# Reading the interface of a minibinder for a hydrogenase maturation protease

A phenylalanine on a loop is the one aromatic residue of this site on the target, a hydrogenase maturation protease from Betaproteobacteria. The binder is a helical protein of 64 residues. Every structure and binding outcome here is computed, not measured.

Target sequence: MHVVVIAVGNDARGDDALGPMLLTRVTEAGFTGVKTQLEFQLQVEHALDLAGADLVLFIDAAHGLRHPCELQELEPARATPAFSHALAPEAVLAVLEQLEGHAPPSFQLSVRGERFGLGEALSPLAEEAFDHAWELLATLLSAPGLLAWRRLAGMHRH

Starting binder: SPRKLTPEEERQAAELAAKVRELMKKYKDDPEAMFILQAAQRLLERVPDIDVKKLEKFVGKVEQ

Predicted starting complex, target first:
């Protein structure tokens, strides 16, 4: 089982450190078959880093979540985005699908953040969200499987 | 780190890079084509992690 975990975030920007911090915990825990990668933002070439994975997990901080974290299965984007912006994970998956004819099952773990200013510390809201997200993340990576992840995604919607 | 390119891989990558630049001039007002072409420029920096022939097929989608 080859699992790729890509965290997106900038640890110099308040709660945007959630992804980087979670990825550090993954590395320290040493889950078998898990490859980790940290990016400030997704770019098209990151599609190549997903090739050959059995499962893919994107981790990103998000504003406005109703819950401390959410888990969602992703579909490759159906429309090609305009070039002017950093790519959503769905766009990276679409590039991979165009290159390889398929994309691995992919999920996004969104973690609730409140403030994202340069030089700001992690908010109390994000500290709570971190604990919840870590519990879910450790569950996902301890015994990774498509059906298990789909079940957890159904439980962690909204 | 990526392995060194063979002379043939370098030639093929350079030829594709030149073709992409020409297609970008031709399709500059087509956002879908430009996304593919700009993506190809970034993907070319990752050769040989991706086969140049696979990139040629990807770029070819511009004119499908």

The binder's second helix initially lays Phe35, Ala39 and Leu43 across a patch that includes target Val44, Leu48, Val95 and Leu99. Its third helix meets target Gln98, Leu99 and Glu100. Each mutant is made from the working design, the best binder so far, and compared with it.

1. Do R42L and F58M give the target a stronger partner? Prediction: yes, a stronger one. In helix 2, Leu42 gives up arginine's salt bridge to target Glu45 and rests against target Val44 and Phe83. In helix 3, Met58 keeps phenylalanine's partners. The binder shifts, pairing its Glu32 with target Arg78 and bringing its Phe35 against target Arg78 and Ala94. This new seating may explain the gain, and both edits carry forward.

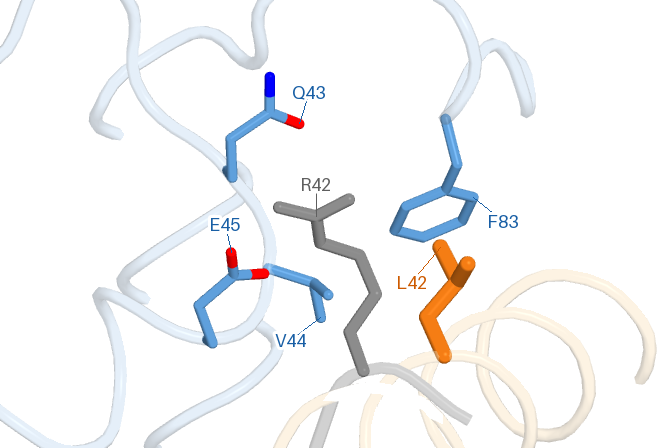
R42L beside target Gln43, Val44, Glu45 and Phe83, with the old side chain gray, the new one orange and target residues blue. Dashes in these pictures mark polar contacts in a single prediction; the text follows the consensus of the predictions, so the two can differ.

2. Do E32D, F35Y and L55Q favour binding or disfavour it? Prediction: they strongly disfavour it. Binder Glu32 and Phe35 both meet target Arg78 beforehand, while binder Leu55 grazes target Leu99. The mutant cannot be placed reliably, so there are no new contacts to explain the loss.

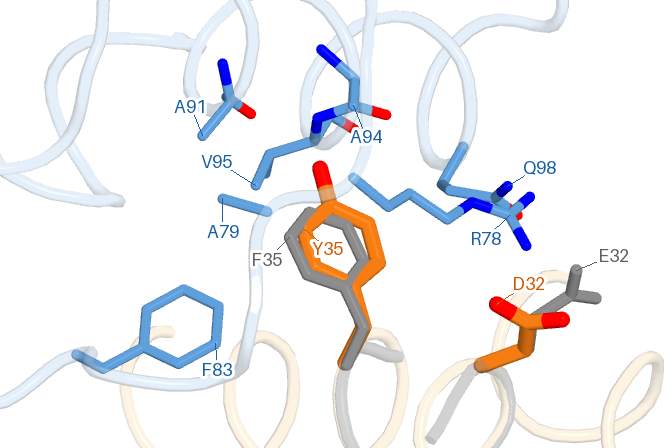
F35Y and E32D overlaid on the earlier pose, near target Arg78, Phe83, Ala94 and Val95.

3. Do E32D and K61I loosen the binder's hold? Prediction: yes, the hold is reduced. The shorter Asp32 still pairs with target Arg78, but Ile61 in helix 3 cannot make lysine's hydrogen bond to the backbone of target Gln98. That is a plausible cause, though neither edit is tested alone.

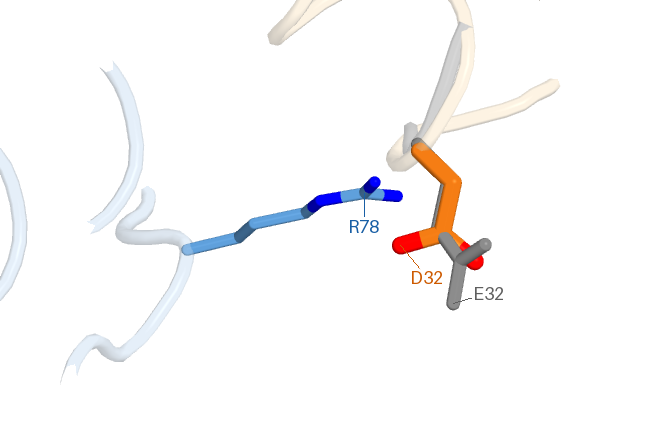
E32D beside target Arg78.

4. Does the mutant with F35L and K54R outperform the working design? Prediction: no, it falls far short. Leu35 keeps target Ala94 but exchanges target Arg78, Phe83 and Val95 for Ala79 and Thr80. In helix 3, Arg54 lies against target Leu99 and lacks lysine's salt bridge to target Glu100. Preserving hydrophobicity or charge need not preserve contacts.

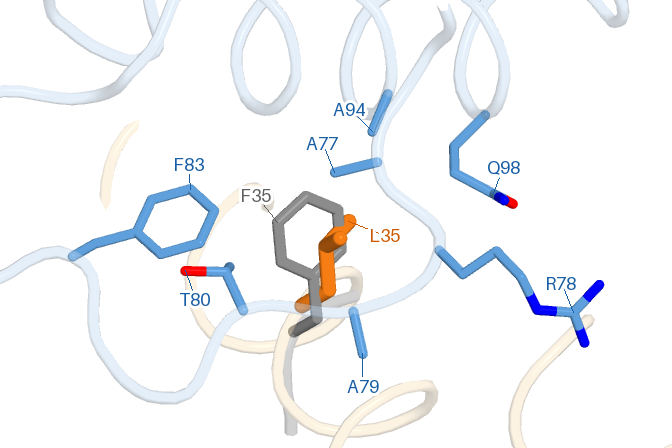
F35L among target Arg78, Ala79, Thr80, Phe83 and Ala94.

5. What happens to binding with E32T, A39S and R46K? Prediction: it decreases sharply. Neutral Thr32 loses the salt bridge to target Arg78, which binder Phe35 also leaves. Ser39 puts a hydroxyl by the nonpolar target Val95. Either may be costly, while Lys46 retains the pairing with target Glu45.

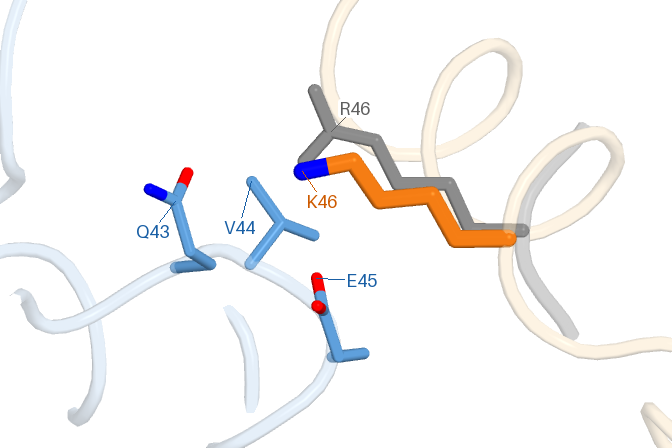
R46K beside target Gln43, Val44 and Glu45.

6. Do E32H, K54L and L55F make a stronger partner? Prediction: no, a far weaker one. His32 and Leu54 forfeit the salt bridges to target Arg78 and Glu100, and Phe55 finds no lasting contact. Leu54 does touch target Leu99, apparently too little to replace the charge pairs.

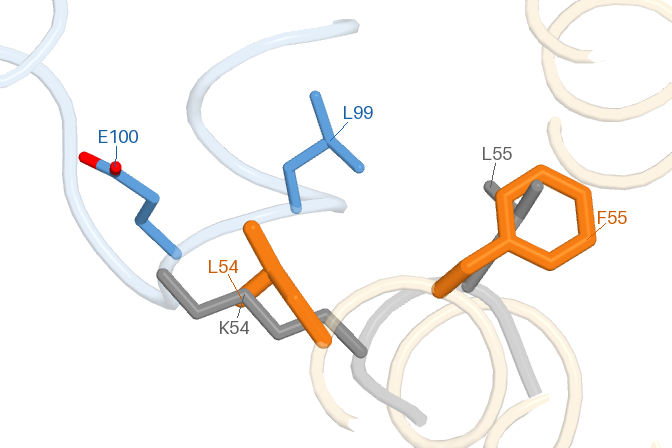
K54L and L55F near target Leu99 and Glu100.

7. Do R21K, M24I and E56R favour binding or disfavour it? Prediction: they favour it. Positions 21 and 24 lie in helix 1 and position 56 in helix 3, and none consistently touches the target before or after. Contacts do not explain the gain, which might reflect the binder's internal packing or charge. All three edits join the working design.

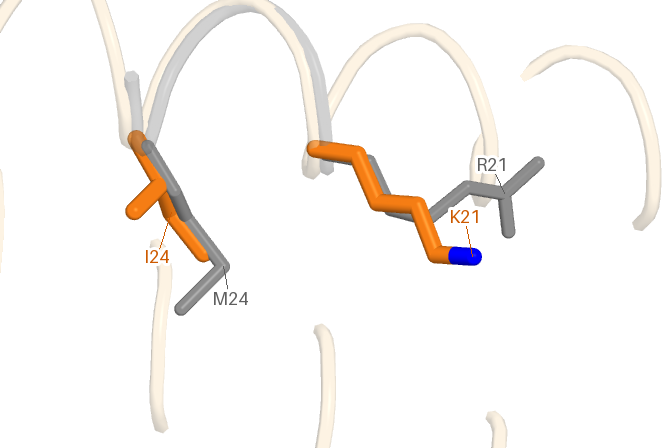
R21K and M24I, with no target residue near enough to draw.

8. Do I50L and K61M reduce the hold on the target? Prediction: yes, it weakens. Leu50, in the loop before helix 3, covers target Leu48 as isoleucine does. Met61 only brushes target Gln98, again suggesting that lysine's hydrogen bond to the backbone there is useful.

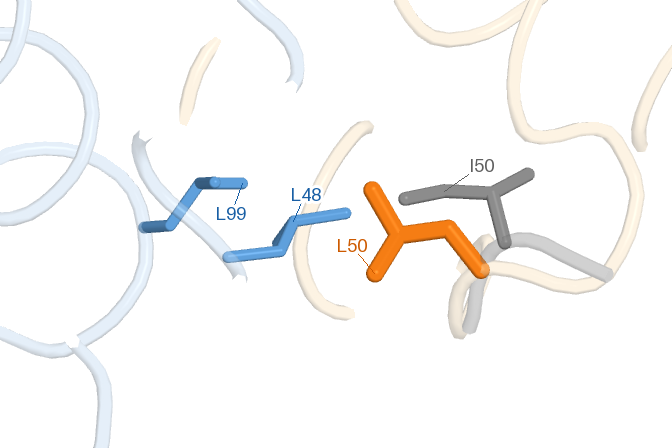
I50L near target Leu48 and Leu99.

9. Does the mutant with L43F and R46K outperform the working design? Prediction: no, it underperforms badly. Phe43 leaves target Glu45 and reaches target Leu48 and Val95, while Lys46 keeps arginine's partners. Further along the helix, binder Phe35 slips from target Arg78 to Thr80. The bulkier ring at 43 may disturb how the helix sits.

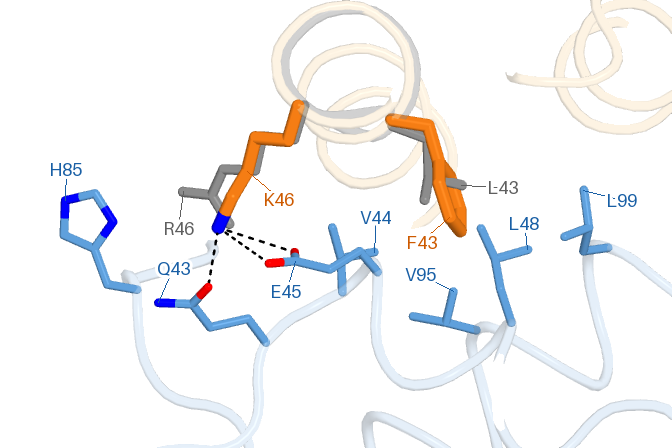
L43F and R46K among target Val44, Glu45, Leu48, Val95 and Leu99.

10. What happens to binding with L42E, L43Q and R46E? Prediction: it drops steeply. No dependable pose emerges. The edits replace two leucines that cover target Val44 with polar side chains and reverse the charge facing target Glu45, so lost packing and repulsion are both plausible.

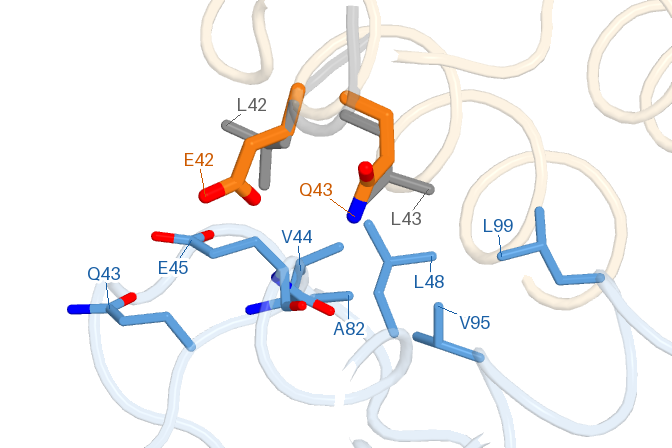
L43Q and L42E overlaid on the earlier pose, near target Val44, Glu45 and Leu99.

11. Do E32R and L42R give the target a stronger partner? Prediction: no, a weaker one. The restored Arg42 keeps target Val44, reaches target Phe83 and hydrogen-bonds to target Gln43. Arg32, however, carries the same charge as target Arg78. That salt bridge disappears, as does binder Phe35's contact there, which may outweigh the additions.

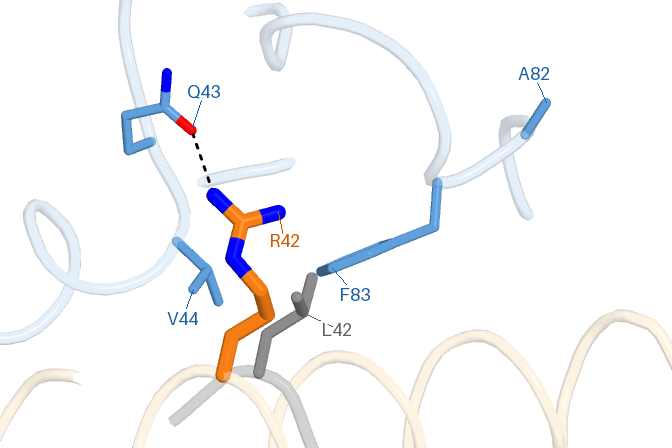
L42R beside target Gln43, Val44 and Phe83.

12. Do P31N and A39F favour binding or disfavour it? Prediction: they heavily disfavour it. Early in helix 2, Asn31 loses proline's contact with target Thr80. Phe39 reaches target Phe83 and Ala94 as well as Val95, but binder Phe35 loses target Val95. The new ring seems to crowd its neighbour.

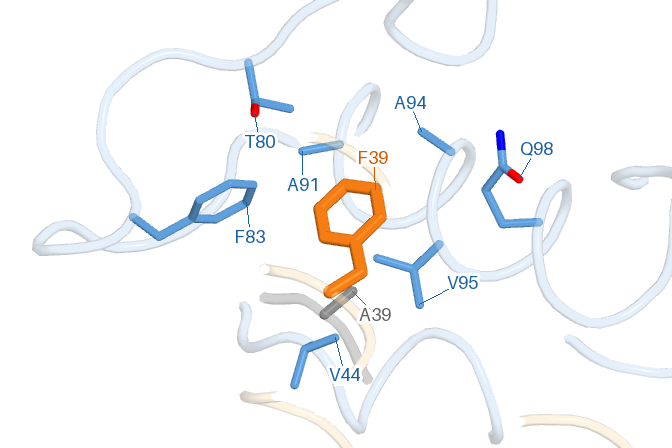
A39F among target Phe83, Ala94 and Val95.

13. Do L42Y, R46K and L55M loosen the hold? Prediction: yes, greatly. Tyr42 stays on target Val44 and hydrogen-bonds to target Glu45, while Lys46 disengages and Met55, like leucine, only grazes target Leu99. Lysine pairs with target Glu45 in earlier mutants, so tyrosine may be displacing it here.

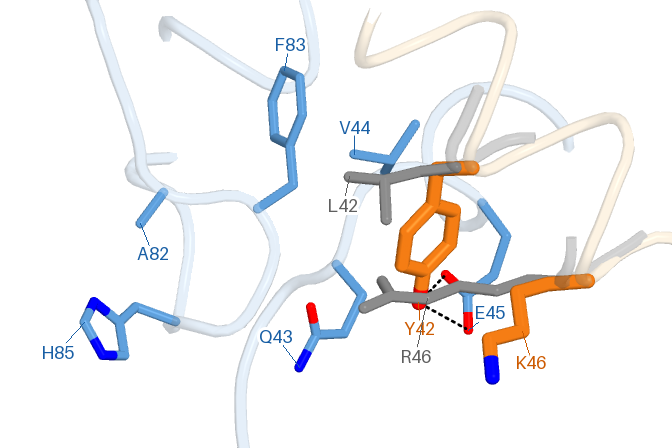
L42Y and R46K near target Gln43, Val44 and Glu45.

14. Does the mutant with P31Q, F35Y and I50Y outperform the working design? Prediction: no, it does far worse. Tyr35 hydrogen-bonds to the backbone of target Ala91 and Val95 but leaves target Arg78. Gln31 only skims target Thr80, and Tyr50 adds target Leu99 to Leu48. The new bonds may not repay the cost of burying a hydroxyl and moving the ring.

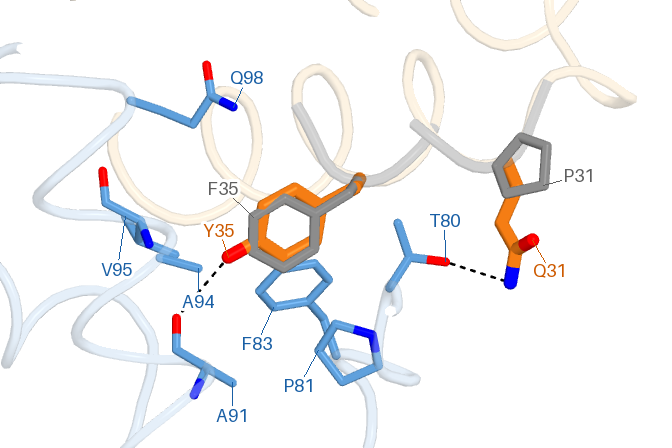
F35Y and P31Q near target Thr80, Ala91 and Val95.

15. What happens to binding with F35M and L55Y? Prediction: it decreases greatly. Flexible Met35 keeps target Ala94 but trades target Arg78, Ala82 and Val95 for Thr80, Phe83 and Gln98. Tyr55 settles on target Leu99, while binder Lys54 loses its packing there and on target Glu100. Either rearrangement could be responsible.

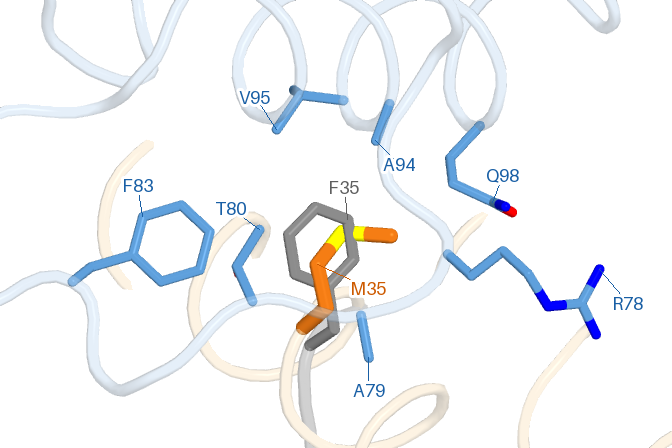
F35M among target Arg78, Thr80, Phe83, Ala94 and Val95.

16. Do I36K, L43G and K61L make a stronger partner? Prediction: no, a much weaker one. The mutant has no trustworthy placement, but the old contacts offer clues. Gly43 removes the side chain covering target Val44 and Leu99 and may destabilise helix 2. The other edits alter both the packing and the hydrogen bond at target Gln98.

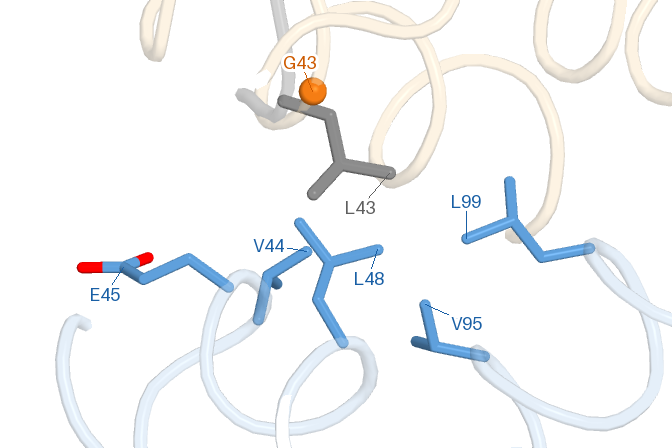
L43G overlaid on the earlier pose, near target Val44, Glu45 and Leu99.

17. Do E32Q, A39M and L42I favour binding or disfavour it? Prediction: they disfavour it. Met39 extends beyond target Val95 to Phe83, Gln98 and Leu99, and Ile42 adds target Phe83 to Val44. Yet uncharged Gln32 loses the salt bridge to target Arg78, and binder Phe35 leaves it too. Wider packing apparently fails to compensate.

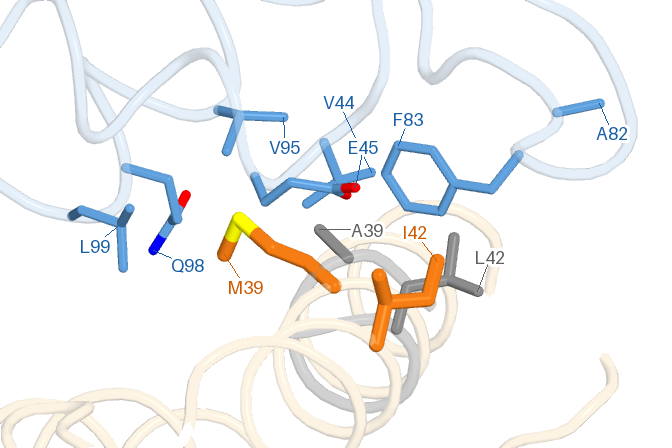
A39M and L42I among target Val44, Phe83, Val95 and Leu99.

The best design overall is mutant 7, which carries R21K, M24I, R42L, E56R and F58M. It is predicted to bind far better than the starting binder, with a confidently modelled interface.

Final binder: SPRKLTPEEERQAAELAAKVKELIKKYKDDPEAMFILQAAQLLLERVPDIDVKKLRKMVGKVEQ

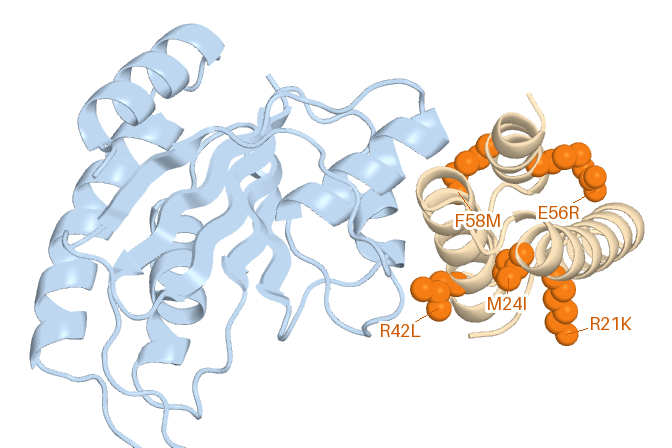
The final complex, with the target pale blue, the binder pale orange and side chains that differ from the start as orange spheres.

The predictions favour a binder whose second helix presents a closely fitted nonpolar face: Phe35 against target Arg78, Ala94 and Val95, a small Ala39 over target Val95, and Leu42 and Leu43 on target Val44. Binder Ile50 and Met58 extend that face to target Leu48 and Leu99.

Around it, they favour complementary charges, with binder Glu32, Arg46 and Lys54 meeting target Arg78, Glu45 and Glu100 respectively, and binder Lys61 donating a hydrogen bond to the backbone of target Gln98. Because the edits come in groups, these preferences are inferences. They argue against removing those charges, replacing the binder's Phe35, enlarging positions 39 or 43, or making the central face polar, even when the change adds contacts.